Student: The target is an NAD(P)-binding domain-containing protein from Actinomycetes, and the binder is a 91-residue minibinder.
Target sequence: MIQTCAPSTPRVLIIDPAPAAFAVQELERFTALGLAPTVNLRRVTDPAVCAQIAARWDCIDIDGFDTEELVATIERGCGYDALKCRAGIPLTSDVLERATADTLDQPLRLVGRAATGLDTFDLDAARALNVAIRFSAGANAAAVAEFTIGLMLDGLRGISRRSAALHAADWSTAIGDLPARSLSESRVGIIGTGTIAREVATRLASFGTEVWVHGSTRFTPESAAGWPGRRTESLSELLSSCDVVTVHVPGTSETNALLGAAELREMRPNSLLVNTSRASVVPEEALDAVLRETNSGPSHACIDVFAREGQQFDSPLAGNPHATLTPHMAGMTSSAMRAASTQLLDEFARFYASGK
Starting binder: GISEEEREELEKKVKARLKKLLKEYGIKLSPRMLEEMFQLVFPVFFEVYFEENSGFNEEAFFKRFARLFMKLYRFVKRRGFNLDDDDSEFI

Modelled complex:
Amino acid sequence: MIQTCAPSTPRVLIIDPAPAAFAVQELERFTALGLAPTVNLRRVTDPAVCAQIAARWDCIDIDGFDTEELVATIERGCGYDALKCRAGIPLTSDVLERATADTLDQPLRLVGRAATGLDTFDLDAARALNVAIRFSAGANAAAVAEFTIGLMLDGLRGISRRSAALHAADWSTAIGDLPARSLSESRVGIIGTGTIAREVATRLASFGTEVWVHGSTRFTPESAAGWPGRRTESLSELLSSCDVVTVHVPGTSETNALLGAAELREMRPNSLLVNTSRASVVPEEALDAVLRETNSGPSHACIDVFAREGQQFDSPLAGNPHATLTPHMAGMTSSAMRAASTQLLDEFARFYASGK
Amino acid sequence: GISEEEREELEKKVKARLKKLLKEYGIKLSPRMLEEMFQLVFPVFFEVYFEENSGFNEEAFFKRFARLFMKLYRFVKRRGFNLDDDDSEFI
């Protein structure tokens, strides 16, 4: 049962092509690198773009979030030297084991993700199977920072909920607890010291906002000197002193449940929590419980990230009137996604130029 | 290439053959939707085909065009677009 595909030309499975405005350009660049794209059209919504792609490249139509469909596709194609995907695609140990099987014509060597973060990838399995991982670090930092500040404004001013009230013709509810709090008169605590956190701090400084920053022991007074705002020595100090707390740390064993129920209750009554980073940092059940408490911890939260995302979205926060929920969209702008695609293609170019 | 006149004649032939093929498969498309989908596919396919091939074979051209058109049709149908506005029948 030996299936021979076109030998020598490495194939790349494009699980998610770039957004419509530059999808063809991305595929042309993969082709210029000497790769043969097979393109999944499931999430390409513009029929004109679908026609352009299908006229030039081999195409499939699968649900990339379904690991059995993904594996079946890889096996049917006799393997792919590389995969390219966007956020949320699960590359579990089972997927990686089957994608690297010796029976395939092109066992997987490289996965590229046009996004920040690798939460859905089994990195230990990839390492054990000798699969290189490349991603576009930092490409979406400005977009996430803008969105984070938008959530601060929405949470403080009630923009989304007051708009919904007026669409229901309910003027009394829409103006209920005005006046609202101003971002410029708030103290904002930033947990984290990476690129996104810096971009948030810089923009908040332009509002005249008082900014406090907390990082790990690696965030020294010397490092903090280049930041707008004040470095705090302890997380507890930041939580108890700030009107708005925004989370910008990676999801790691060290940051798992960093803001559990006890930490959330240290936050000031009537404060706002914003999480555009990782769901594991703020356990959703704990947050739901604390948000429902009178005069304890935050009175509202704006949450863009969840433990169970996608079509099977399920969160204890669903239906909580004290939570604004968005679908992991903080980094999803055209310019951020174009930058991510470009950076990832540069990583592919480096990988294939090294001869491995 | 071929002249603009030859391109227009080819377009008419391909559209006529496509209509016959769709009827054979029992596929209903409103005249408006057929024209819209045809114009999404034919100009792009024409350009790609003549970039890739130095000669012209009408049967090979149509077979490849029809395959591409049918891929787009199945793609659009799976996304729930109404493909036969006037008859409102789902195939």
Everything said here about structure and binding rests on computed predictions, not on measurements.

Student: Start with F56->L, in the binder's loop between helices 2 and 3. Does this mutant gain or lose affinity compared with the running best, which is the starting design?

Tutor: It gains affinity, by prediction, so L56 is carried forward. Neither F56 nor L56 has a steady contact with the target, so the edit doesn't explain the gain directly. The modelled change is elsewhere: binder E51, on helix 2, now forms a salt bridge with the target's R56. That pairing of opposite charges may contribute.

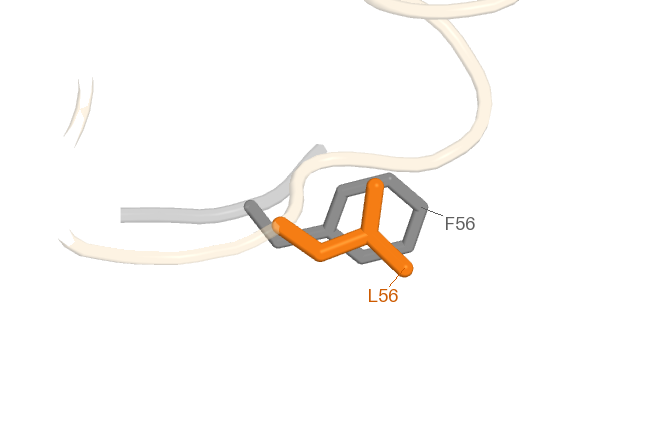
Close-up of F56->L, old side chain gray and new one orange; no target residue (blue) is near enough to be drawn. Throughout, dashed lines are the polar contacts of just the one model drawn; the discussion ignores those that don't recur across predictions.

Student: Next, L40->K/L68->F, one edit on helix 2 and one on helix 3. How does the pair alter the way the binder recognises the target?

Tutor: Predicted recognition worsens greatly, and the running best stays. Before the edits, L40 sits against the target's P47 and A48, and L68 against its A54 and A55. Afterwards the model can't place the binder dependably, so there are no new contacts to read. A charged lysine probably suits the greasy P47/A48 patch poorly, but this mutant can't say which edit does the harm.

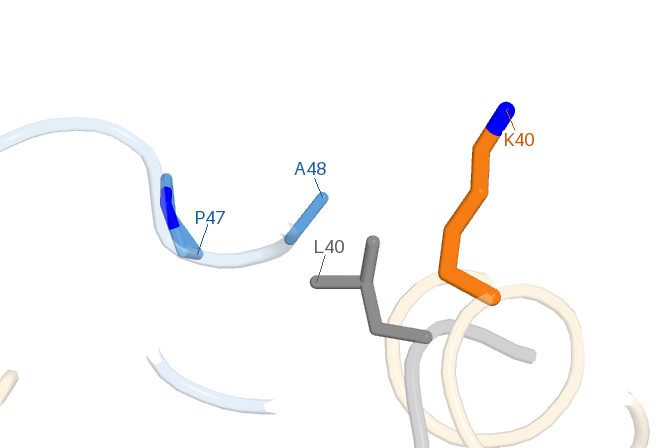
Close-up of L40->K, laid onto the earlier design's pose, with target residues P47 and A48.

Student: Would F81->Y, in the loop after helix 3, make the binder better?

Tutor: Probably, yes; the prediction improves, and Y81 joins L56 in the running best. The contacts don't explain why. Residue 81 has no steady target contact before or after, and some modelled packing even disappears: V48 from the target's A55, F75 from D61 and V76 from P47.

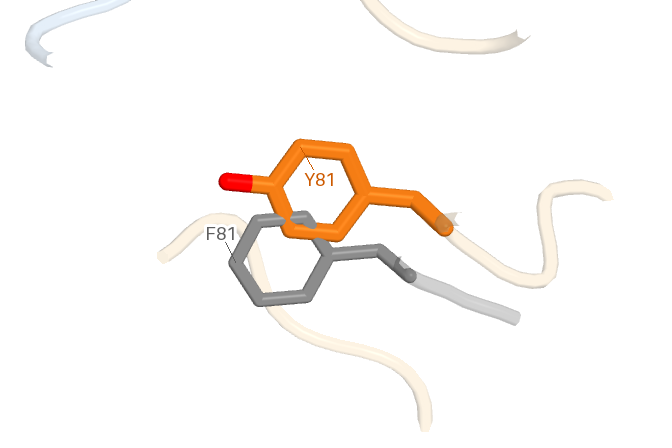
Close-up of F81->Y; no target residue is near enough to be drawn.

Student: Now V44->A/F75->Y, on helices 2 and 3. Does this mutant bind more tightly than the running best?

Tutor: No; predicted binding is far weaker, and the edits are dropped. In the running best, V44 rests on the target's Q52, while F75 covers L41 and C50. With both changed, the model gives no trustworthy placement. The pair alone can't show whether the smaller alanine, the more polar tyrosine or the combination is to blame.

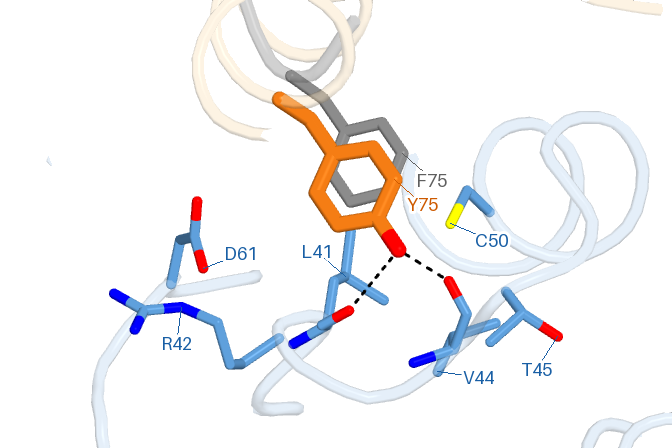
Close-up of F75->Y, with target residues L41, R42, V44, T45, C50 and D61.

Student: Take L68->F on its own, then. Does it gain or lose affinity?

Tutor: It loses a great deal of predicted affinity, so L68 stays. L68 packs against the target's A54 and A55, and with F68 that docking is no longer modelled with confidence. The bulkier aromatic ring probably fits poorly against these small alanines. This edit alone is enough to match the earlier collapse alongside L40->K, which leaves the lysine's own effect open.

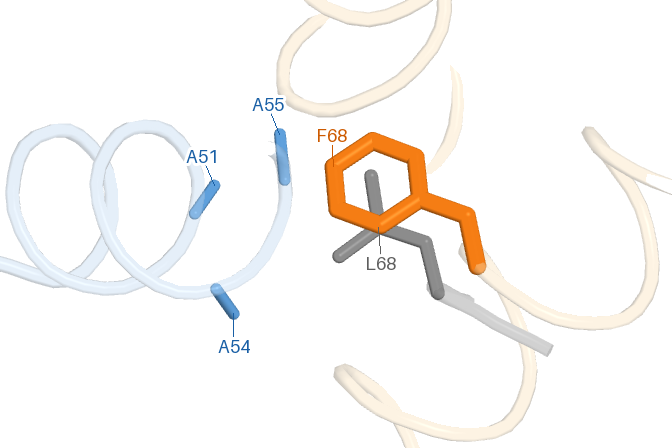
Close-up of L68->F, with target residues A51, A54 and A55.

Student: And V44->A by itself: how does it alter recognition of the target?

Tutor: Recognition worsens in the prediction, plainly but less drastically than with the V44->A/F75->Y pair. The running best is unchanged. A44 still touches the target's Q52, and V48 even picks up A55. The likely cost is size: alanine offers less surface than valine for packing on Q52.

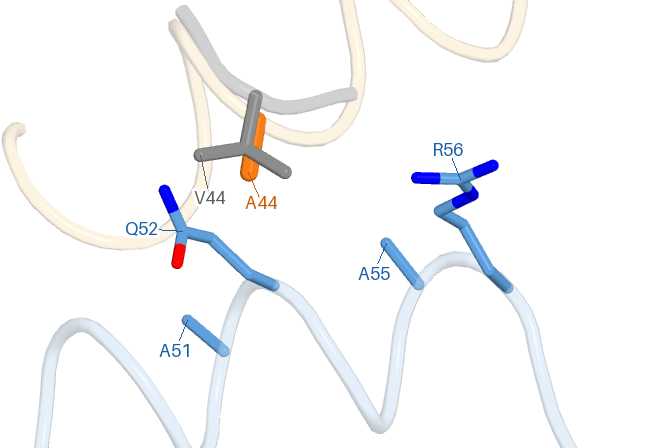
Close-up of V44->A, with target residues A51, Q52, A55 and R56.

Student: Would L40->A, on helix 2, make the binder better?

Tutor: Probably not; it looks much worse, and L40 is kept. The leucine covers the target's P47 and A48, and without it the model finds no reliable pose. Alanine is nonpolar too, so the likely problem is lost bulk: too little side chain is left to fill this patch.

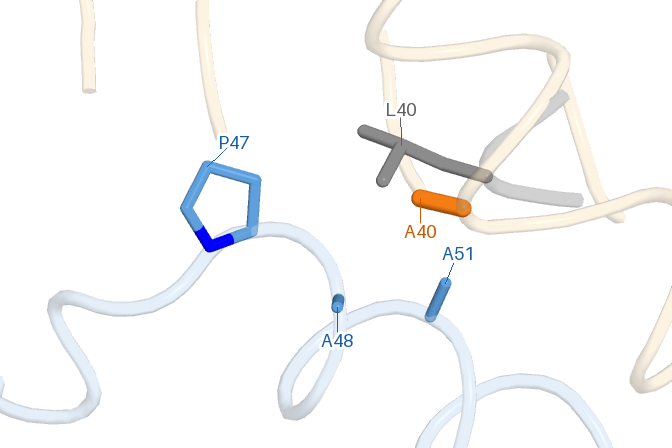
Close-up of L40->A, with target residues P47, A48 and A51.

Student: Does F75->Y alone, on helix 3, bind more tightly than the running best?

Tutor: No, predicted binding is essentially unchanged, so F75 remains. Y75 keeps the packing on the target's L41 and C50, and its side chain adds an H-bond to the backbone of the target's V44. Binder E47 also gains a salt bridge with the target's R56. These additions bring no predicted benefit, and the contacts don't say why. Since V44->A alone is only plainly worse, the pair does more damage than either edit alone.

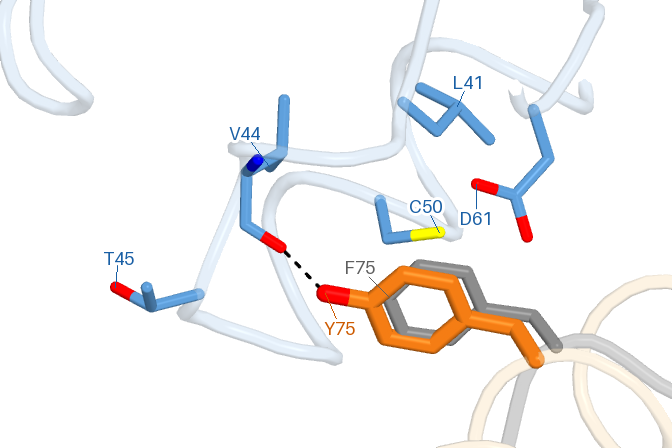
Close-up of F75->Y, with target residues L41, V44, T45, C50 and D61.

Student: R78->N, also on helix 3: does it gain or lose affinity?

Tutor: Neither; predicted affinity is conserved, and R78 stays in the running best. R78 forms a salt bridge with the target's D61, whereas the shorter, uncharged N78 makes only marginal contact with it. Meanwhile F75 shifts its packing, gaining C59 and D61 but losing C50. That rearrangement may offset the lost charge pair.

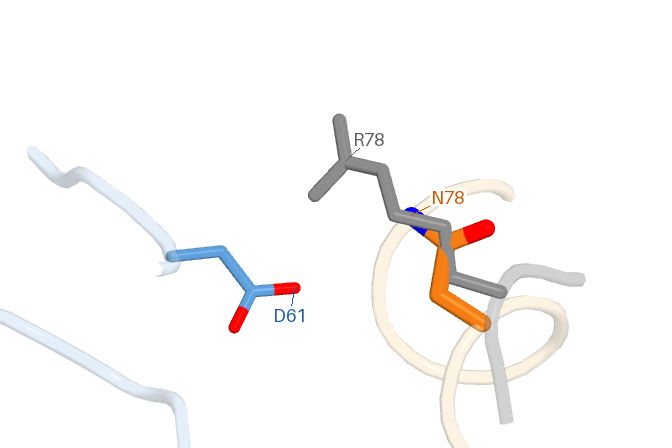
Close-up of R78->N, with target residue D61.

Student: How does V44->Y, the large option at that helix 2 position, alter recognition?

Tutor: Recognition worsens severely in the prediction, and V44 stays. Valine's packing on the target's Q52 gives way to a model with no dependable pose. Tyrosine is probably too big for this spot. Together with the milder loss for alanine, this suggests that a mid-sized side chain suits it.

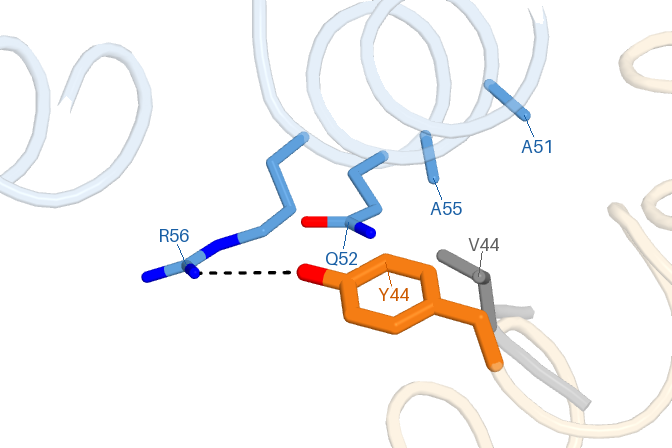
Close-up of V44->Y, with target residues A51, Q52, A55 and R56.

Student: Would V48->I, one helical turn further along, make the binder better?

Tutor: Probably not; it looks worse, and V48 is retained. I48 actually touches more of the target, reaching M1 and A55 as well as the R56 that V48 already packs against. But the salt bridge between binder E51 and the target's R56 disappears. Losing that charge pair may outweigh the added greasy contact.

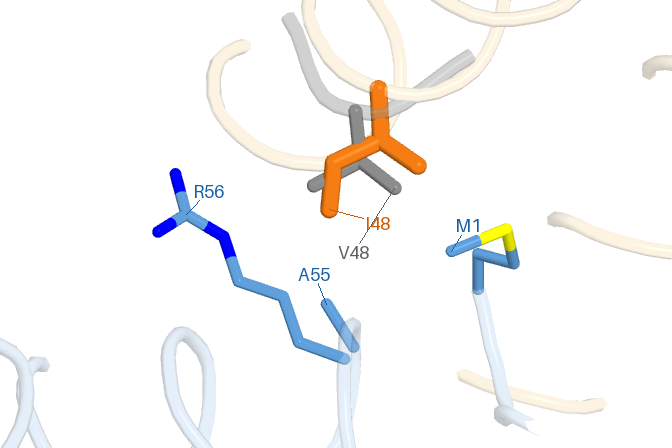
Close-up of V48->I, with target residues M1, A55 and R56.

Student: Does E52->R/F75->L, on helices 2 and 3, bind more tightly than the running best?

Tutor: Yes, it is predicted to bind more tightly, and both edits are carried forward. E52 has no steady target contact, while R52 makes an H-bond to the backbone of the target's R56. L75 keeps L41 and C50 and adds D61. Elsewhere, E47 gains a salt bridge with R56 and V48 gains A55, while R79 loses its H-bond to the backbone of R42. The new contacts may well help, but the edits' shares can't be separated.

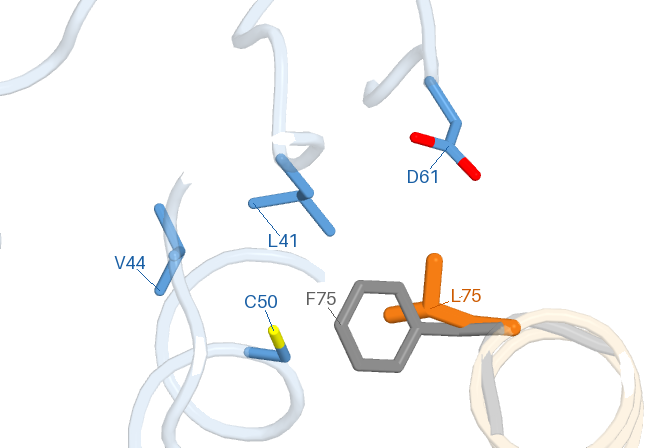
Close-up of F75->L, with target residues L41, V44, C50 and D61.

Student: Last, F38->H/V76->F, again on helices 2 and 3. Does the mutant gain or lose affinity?

Tutor: It gains predicted affinity, and both edits are kept. Residue 38 has no steady target contact before or after. V76 only grazes the target's P47, whereas F76 packs on P47 and C50, probably because the larger ring covers more surface. L40 also gains A51, and L72 gains C50 and A51. H38's contribution remains unknown, as it was never tested alone.

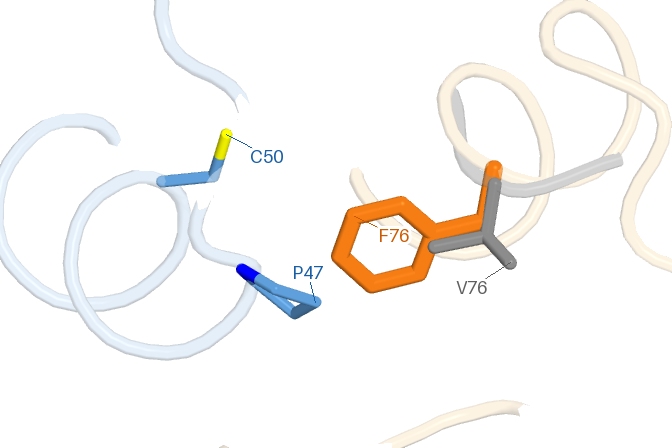
Close-up of V76->F, with target residues P47 and C50.

Student: So which design finishes best?

Tutor: This last mutant, predicted to be far better than the start. It carries F38->H, E52->R, F56->L, F75->L, V76->F and F81->Y.
Final binder: GISEEEREELEKKVKARLKKLLKEYGIKLSPRMLEEMHQLVFPVFFEVYFERNSGLNEEAFFKRFARLFMKLYRLFKRRGYNLDDDDSEFI

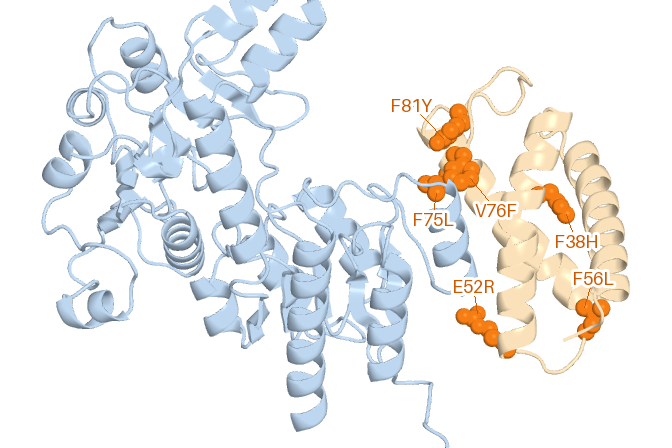
The whole final complex, target pale blue and binder pale orange, with the side chains that differ from the start as orange spheres.

Student: What does this target want from a binder?

Tutor: The predictions favor a close-fitting, nonpolar core on helices 2 and 3, facing the target's P47, C50 and small alanines. Leucine belongs at 40, where alanine fails, and at 68, where phenylalanine fails. Position 44 wants valine: alanine is too small and tyrosine worse still. At 48, valine beats isoleucine.

Position 75 is more tolerant: tyrosine matches phenylalanine, and leucine is in the final design, though it arrived with R52. F76 looks useful for its added packing, with the same doubt because it came with H38.

Around that core, charge helps. E47 and E51 both pair with the target's R56 in the final model, though neither was mutated. R78 pairs with D61, yet asparagine there costs nothing predicted, so that salt bridge seems dispensable. Above all, avoid trimming L40, putting an aromatic at 68 or 44, and judging an edit by its contact count alone: I48 touches more and still fares worse.